The target was a DUF4926 domain-containing protein from an unclassified Chamaesiphon.

Target sequence: MKNPELFDVIELLIDLPAHSLCAGDRGAICEEYGNSQYEVEFTNSDGESIALVALSIDSFVIVWRSASKTWVPIAEKIQAILSALPEDNLSKVFEFARSVHNERISA

Starting nanobody, numbered sequentially rather than by an antibody scheme: EVQLVESGGGLVQPGGSLRLSCAASGGTISDYDLGWFRQAPGKEREFVAAIMNGIGGTAYADSVKGRFTISADNSKNTAYLQMNSLKPEDTAVYYCAKGDSLSDPDWGQGTLVTVSS

This is the structural model for those sequences.
């Protein structure tokens, strides 16, 4: 899986109350610091900057890759989330995924 | 489940303009990233333009940058592709799709744009 790059669009996986940001909020990579740390600019729907936040790669998922002009497939986004989850959480995800799989066959 | 229907294609002379529409039903267009794609005869489908939900960002293929503009009108639940300075190489069937469904897209009929003298 390719690392975040400048101008990639990301989606938060965590809340950031100090910045009035929530999981699901989107921003763009504006600087790479190394050690899996990135500066992310969050904007409102009008494109106005509302926060610049240094974030660990574990805190977000990439949704758009600027250089290749492609959206990240849903399966890849899910895989990125799973890679950061503890065993207990992975078990919960497995149970849910099995349930969804069984419903697919019924449907 | 949101459905997207393309329209606005036609025959146009080189240098002319057309505006394509991507009308959404069964959902709200502002909840989605949207892309325009095109496929010329004998070629693979290629990316044309995108509008990203939440950050107001747009992106364009290099071949159309400066000539095409993607936009959305939330009051009409419709996205648009304004195509100016059209060239014969822009001739293709144009498709609108949600960004997040591109690994398993349900491509519609598309709308044909023919640029010819």
């Amino acid at each position: 899986m390719k690392n975040p790059e400048l101008f990639d669009v990301i989606e938060l996986l965590i809340d950031l109350p100090a910045h009035s940001l929530c999981a699901g909020d989107r921003g763009a990579i504006c600087e790479e610091y190394g050690n899996s740390q990135y500066e992310v600019e969050f904007t409102n729907s009008d494109g106005e900057s509302i926060a610049l936040v240094a974030l660990s790669i574990d805190s977000f998922v990439i949704v758009w890759r600027s250089a290749s002009k492609t959206w990240v497939p849903i399966a890849e986004k899910i895989q990125a989330i799973l890679s950061a989850l503890p065993e207990d959480n992975l078990s919960k995800v497995f149970e849910f995924a099995r349930s969804v799989h069984n419903e697919r066959i019924s449907a | 489940e949101v459905q997207l229907v393309e329209s606005g294609g036609g025959l146009v002379q080189p240098g002319g303009s057309l505006r394509l529409s991507c009308a959404a039903s069964g959902g709200t267009i502002s909840d989605y990233d949207l892309g325009w794609f095109r496929q010329a005869p004998g070629k693979e489908r290629e990316f044309v333009a995108a509008i990203m939900n939440g950050i107001g960002g747009t992106a364009y293929a290099d071949s159309v940058k400066g000539r095409f503009t993607i936009s959305a009108d939330n009051s009409k639940n419709t996205a648009y592709l304004q195509m100016n300075s059209l060239k014969p190489e822009d001739t293709a069937v144009y498709y609108c799709a949600k960004g997040d469904s591109l690994s398993d897209p349900d491509w519609g009929q598309g709308t044909l744009v023919t640029v010819s003298s």

Every structure and binding outcome described here was predicted by computer, not measured.

The first mutant, M52V, was expected to bind far more weakly than the parent sequence, meaning the best design so far. Met52, in the nanobody's CDR2 loop, had rested against the target's Trp64 and Trp71, but with valine no reliable binding arrangement emerged. Valine is also hydrophobic, yet it may have been too short to reach those rings.

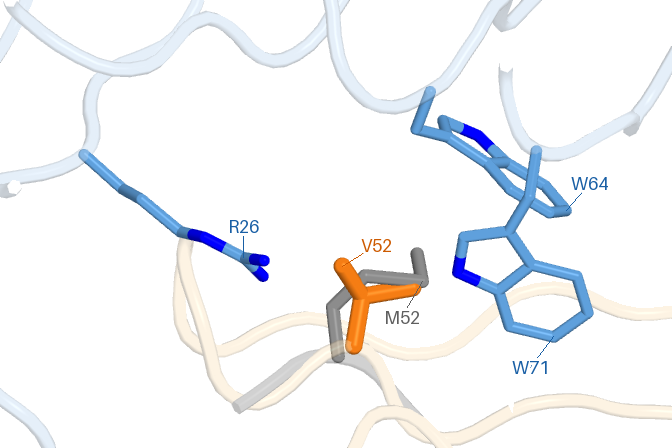
M52V overlaid on the parent's pose near target Arg26, Trp64 and Trp71, with the old side chain gray, the new one orange and target residues blue. Dashes in these pictures mark polar contacts in a single prediction; the text goes by what most predictions agree on, which may be fewer bonds.

Against the target, the I55Q form was predicted to perform far worse than the parent sequence. Ile55 in CDR2 had leaned on the target's Val9 and Arg26, and the mutant could not be placed with confidence. A polar amide was probably a poor substitute for hydrocarbon beside a valine.

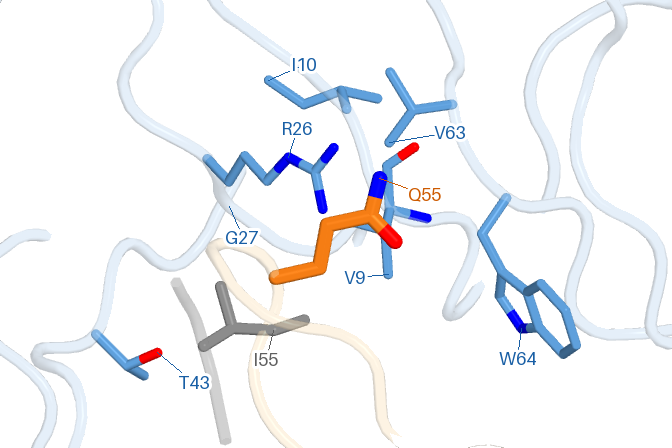
I55Q overlaid on the parent's pose, with target residues including Val9, Arg26 and Thr43.

Following D33N/A59W, modelled binding fell far below that of the parent sequence, and the pose became uncertain. Asp33 in CDR1 had formed a salt bridge with target Arg26 while hydrogen-bonding to and pressing against target Trp71. Ala59 in CDR2 had sat against target Trp64. Lost charge at 33, crowding at 59 or both could have been responsible.

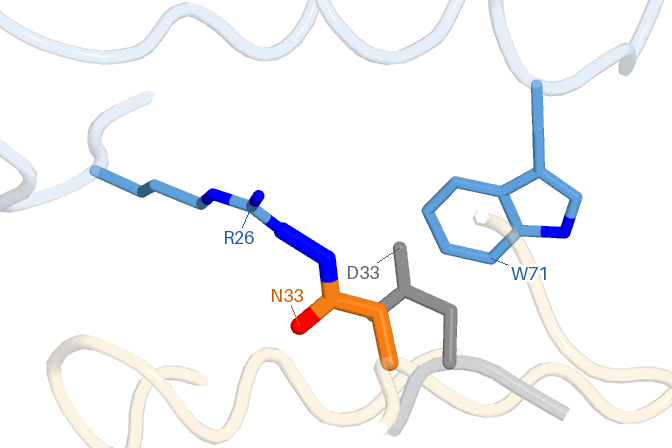
D33N beside target Arg26 and Trp71.

The M52F mutant was expected to bind more tightly than the parent sequence, and it was carried forward. Phenylalanine kept methionine's contacts with target Trp64 and Trp71 and also reached Val9. Nearby, the backbone of binder Ile55 gained a hydrogen bond to target Thr43. A bulky, less flexible hydrophobic side chain plausibly filled this patch better than methionine had.

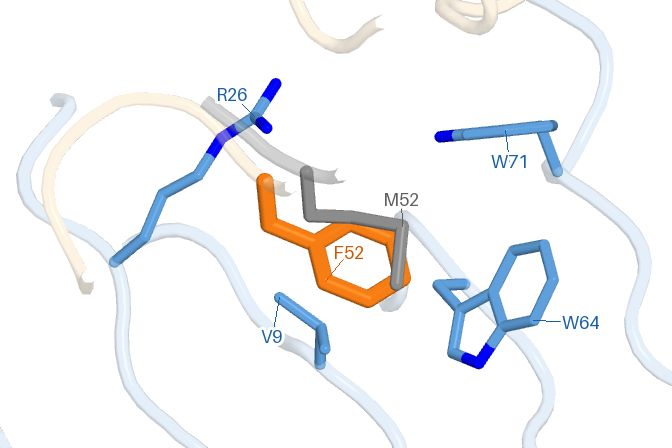
M52F among target Val9, Arg26, Trp64 and Trp71.

The D33E/I55V form performed far worse in the predictions than the new parent sequence, with no dependable pose. Glutamate lengthened the binder side chain that had engaged target Arg26 and Trp71, while valine shortened the one lying on target Val9 and Arg26. Each replacement preserved the chemical class, which suggested that reach mattered, though their effects could not be separated.

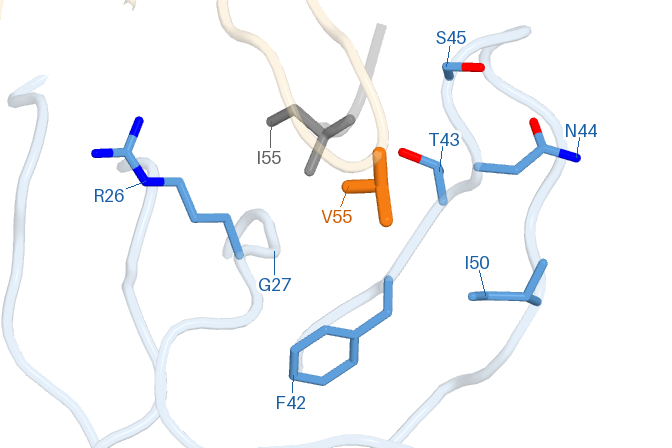
I55V overlaid on the parent's pose, with target residues including Arg26, Thr43 and Ser45.

After D33N/G56R, the target was predicted to be bound far less well than by the parent sequence, and no convincing complex formed. Asparagine again removed the charge facing target Arg26. Gly56 in CDR2 had only grazed Asn44 and Ser45 in a target loop, where a large arginine may have been hard to accommodate. Either replacement could have done the damage.

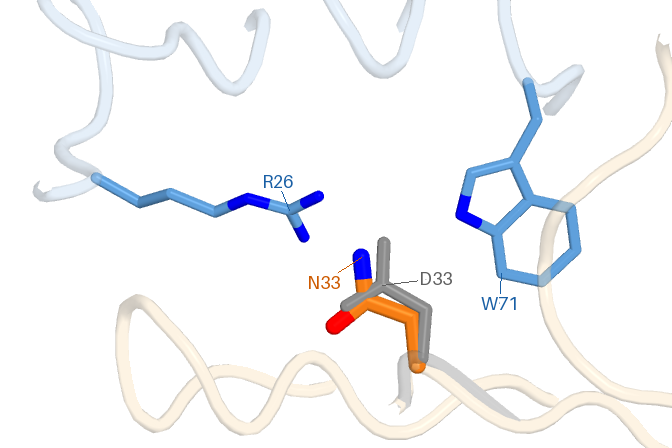
D33N overlaid on the parent's pose beside target Arg26 and Trp71.

The L34M mutant was expected to bind far more weakly than the parent sequence. At this CDR1 position, leucine and methionine alike made only glancing contact with target Trp71, so the contacts did not explain the drop. This residue usually points into a nanobody's core, and changing it might have disturbed the support for neighboring Asp33.

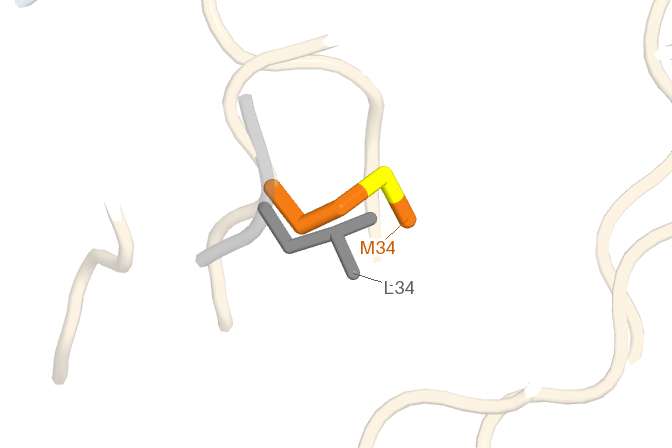
L34M, with no target residue close enough to be drawn.

Against the target, the G35W form was predicted to fare far worse than the parent sequence. Gly35 in CDR1 had just brushed target Trp71, and with tryptophan there the nanobody found no well-defined placement. Glycine's lack of a side chain probably left room that the target's own ring needed.

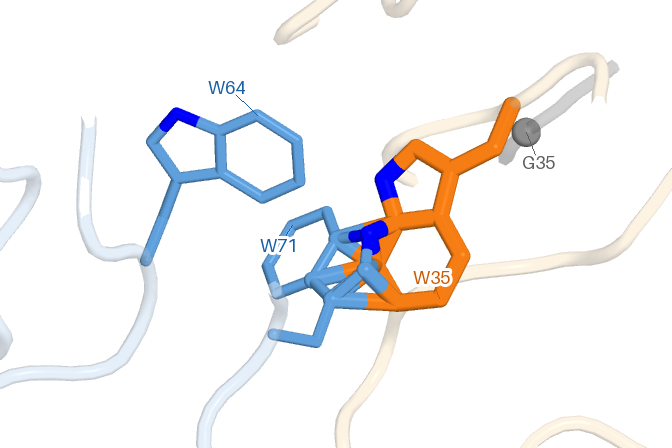
G35W beside target Trp64 and Trp71.

Following D33S, computed binding was far poorer than for the parent sequence, and the pose was unreliable. This time binder Asp33 had been replaced on its own. Serine can form hydrogen bonds, but it is shorter and uncharged, so the result pointed to the importance of aspartate's hold on target Arg26 and Trp71.

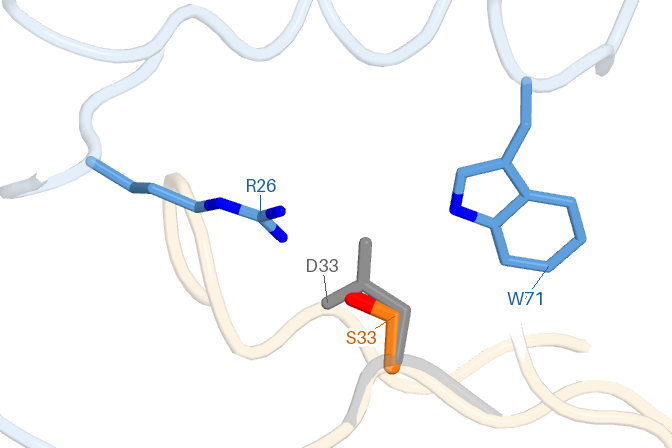
D33S overlaid on the parent's pose beside target Arg26 and Trp71.

The G57K mutant was expected to bind more tightly than the parent sequence, and the replacement was kept alongside M52F. Gly57 in CDR2 had made no consistent contact, whereas lysine lay against target Ala28. A backbone-to-backbone hydrogen bond also appeared between binder Gly54 and target Ser45. Lysine formed no salt bridge, so its long hydrocarbon stem may have mattered more than its charge.

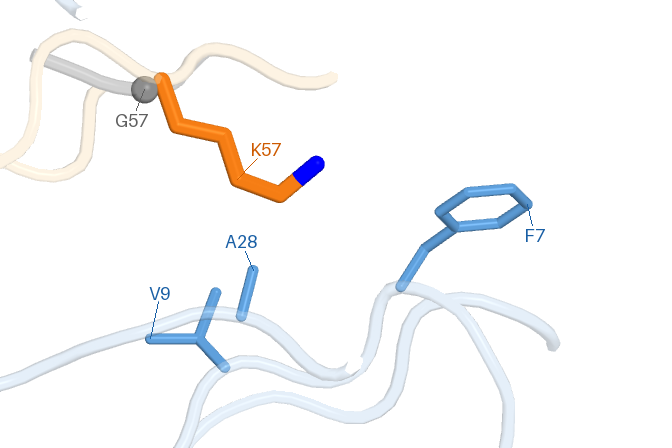
G57K near target Phe7, Val9 and Ala28.

The A50P form performed far worse in the modelling than this updated parent sequence. Ala50 in CDR2 had nestled against target Trp64 and Trp71, and proline left no trustworthy pose. Proline restricts the backbone and lacks an amide hydrogen, so it may have distorted the strand leading into the loop.

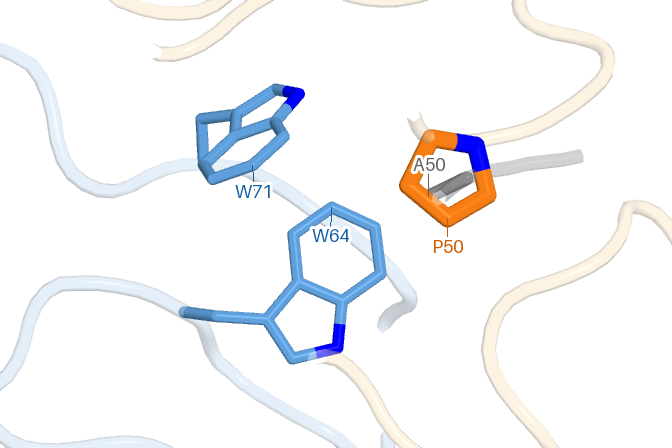
A50P beside target Trp64 and Trp71.

With G56E, the target was predicted to be bound less well than by the parent sequence. Binder Gly56 had skimmed the target loop from Asn44 to Gly47. Glutamate made firmer contact with Gly47, but the backbone hydrogen bonds from binder Gly54 to target Ser45 and from binder Ile55 to target Thr43 disappeared. Glycine's flexibility likely helped CDR2 line up those bonds.

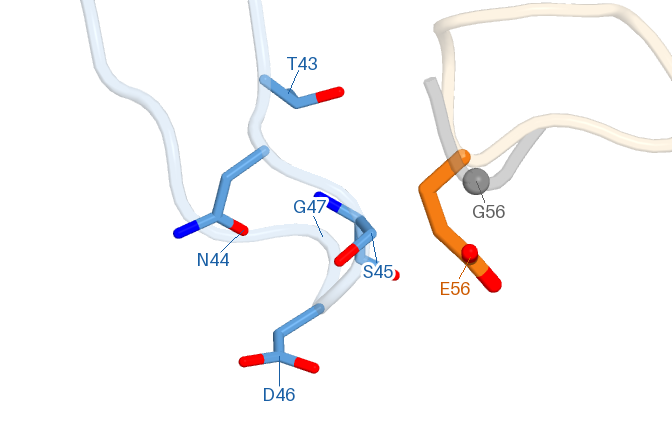
G56E alongside target Thr43 through Gly47.

The F52L mutant was expected to bind about as tightly as the parent sequence, which kept its phenylalanine. Leucine still met target Trp64 and Trp71, although the contact with target Val9 and the bond between binder Gly54 and target Ser45 were lost. Covering the tryptophans with enough hydrophobic bulk therefore seemed more important than having an aromatic ring or reaching Val9.

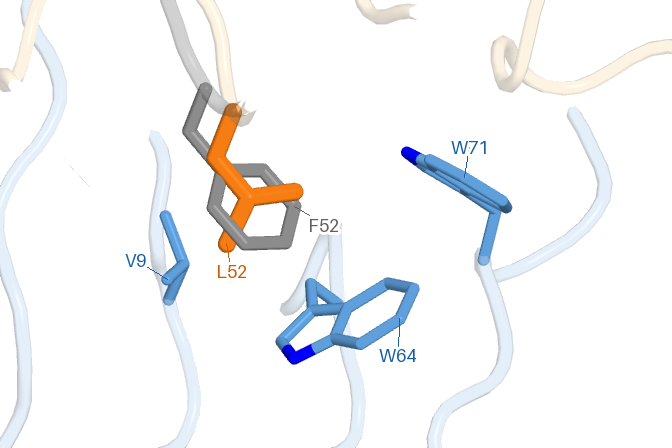
F52L among target Val9, Trp64 and Trp71.

Against the target, the I55N/D100S form was predicted to do far worse than the parent sequence, and its placement was uncertain. Binder Ile55 had rested on target Val9 and Arg26, with its backbone bonded to Thr43. Asp100 in CDR3 had only lightly touched target Trp71 and Lys77. Given I55Q, a polar residue at 55 was the likelier cause, but D100S was never tested alone.

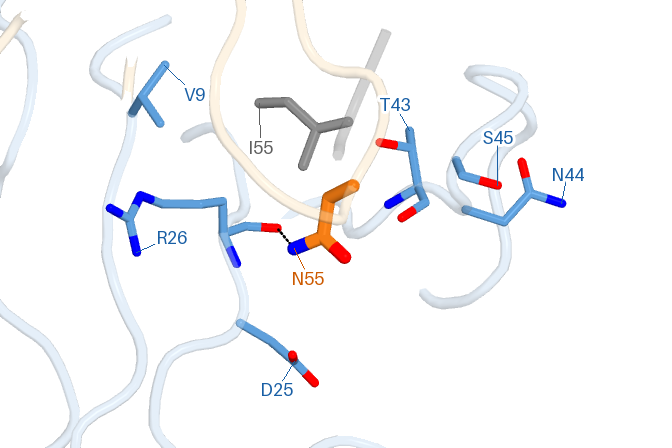
I55N with target residues including Val9, Arg26 and Thr43.

Following G54D/L102S, modelled binding was better than for the parent sequence, and both replacements were carried forward. Asp54 in CDR2 preserved the backbone hydrogen bond to target Ser45 and added a salt bridge to target Arg26, already the partner of binder Asp33. In CDR3, Leu102 had pressed against target Trp71, which serine scarcely reached. The new charge pair was a plausible source of the gain, but neither replacement was isolated.

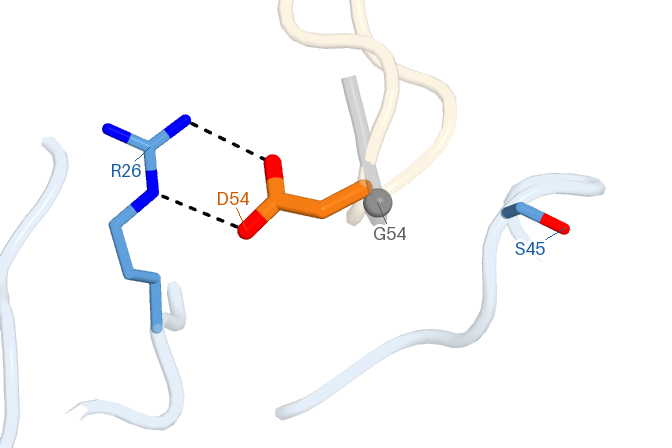
G54D beside target Arg26 and Ser45.

The L34F/G99L mutant was expected to bind more weakly than that new parent sequence. Binder position 34 lost its faint contact with target Trp71, while Leu99 in CDR3 settled against that ring, which glycine had only grazed. Binder Ser101 gained packing and a backbone hydrogen bond with target Ile74, and binder Ser103 met target Pro73. However, binder Ala50 lost its contact with target Trp64. The extra CDR3 contacts may have come at the expense of the central fit, or position 34 may again have resisted change.

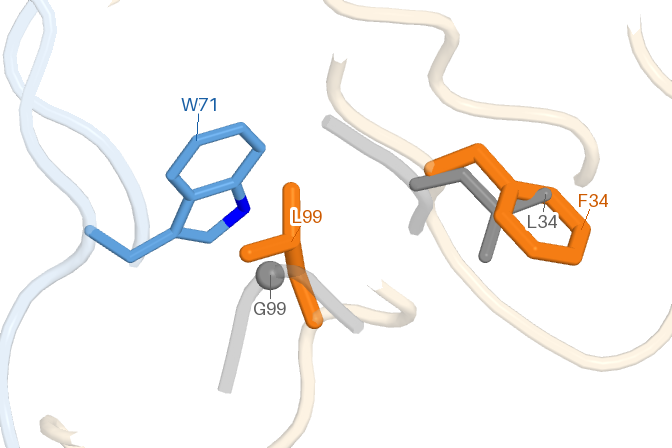
G99L and L34F with target Trp71.

The D33E form performed worse in the predictions than the parent sequence. Glutamate reproduced aspartate's salt bridge to target Arg26 and its hydrogen bond and packing with target Trp71, but binder Asp54 lost its own bridge to Arg26. The longer side chain may have shifted the arginine, so that the cost of a conservative replacement showed up in another loop.

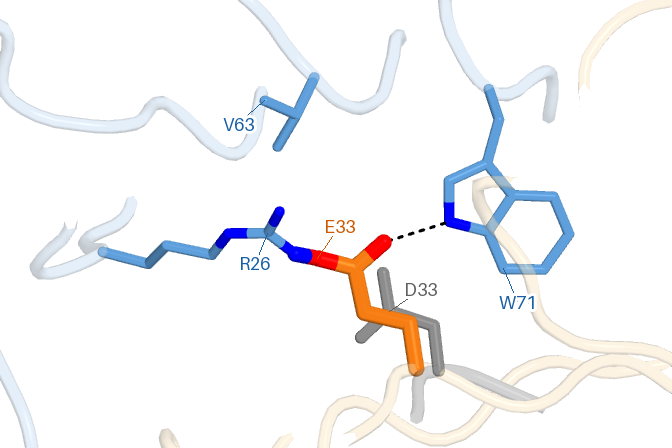
D33E near target Arg26, Val63 and Trp71.

The best design overall carried M52F/G54D/G57K/L102S. It was predicted to bind far better than the starting nanobody, with a confidently modelled interface.

Final sequence: EVQLVESGGGLVQPGGSLRLSCAASGGTISDYDLGWFRQAPGKEREFVAAIFNDIGKTAYADSVKGRFTISADNSKNTAYLQMNSLKPEDTAVYYCAKGDSSSDPDWGQGTLVTVSS

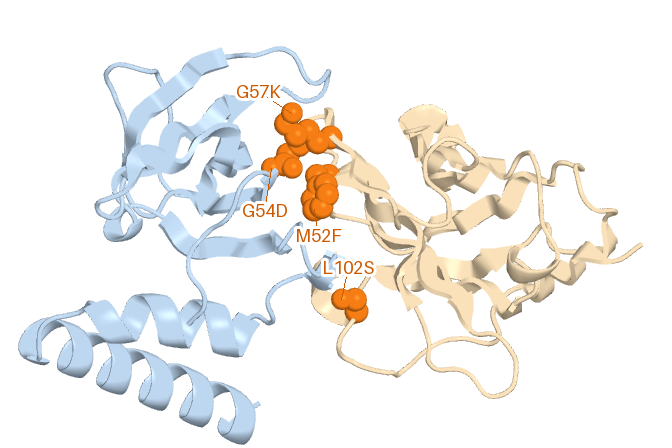
The whole final complex, with the target pale blue, the binder pale orange and side chains that differ from the start shown as orange spheres.

Taken together, the predictions favored a binder that covered the target's Trp64 and Trp71 with closely fitted hydrophobic surface. Framework Phe37 and Phe47 supplied part of it, along with the small Ala50 and Ala59 and a substantial side chain at 52, where phenylalanine or leucine served. Target Arg26 was best met by aspartate at binder position 33, joined in the best design by Asp54, which arrived together with Ser102. The rest of CDR2 did best with isoleucine at 55 against target Val9 and Arg26, glycine at 56, lysine at 57 against target Ala28, and a backbone able to hydrogen-bond with target Thr43 and Ser45.

On the binder, the predictions argued against neutralizing or lengthening Asp33, shrinking position 52 to valine, making 55 polar or putting proline at 50. They also disfavored large side chains in place of Gly35 or Gly56 and the replacements tried at Leu34, even though those residues hardly touched the target.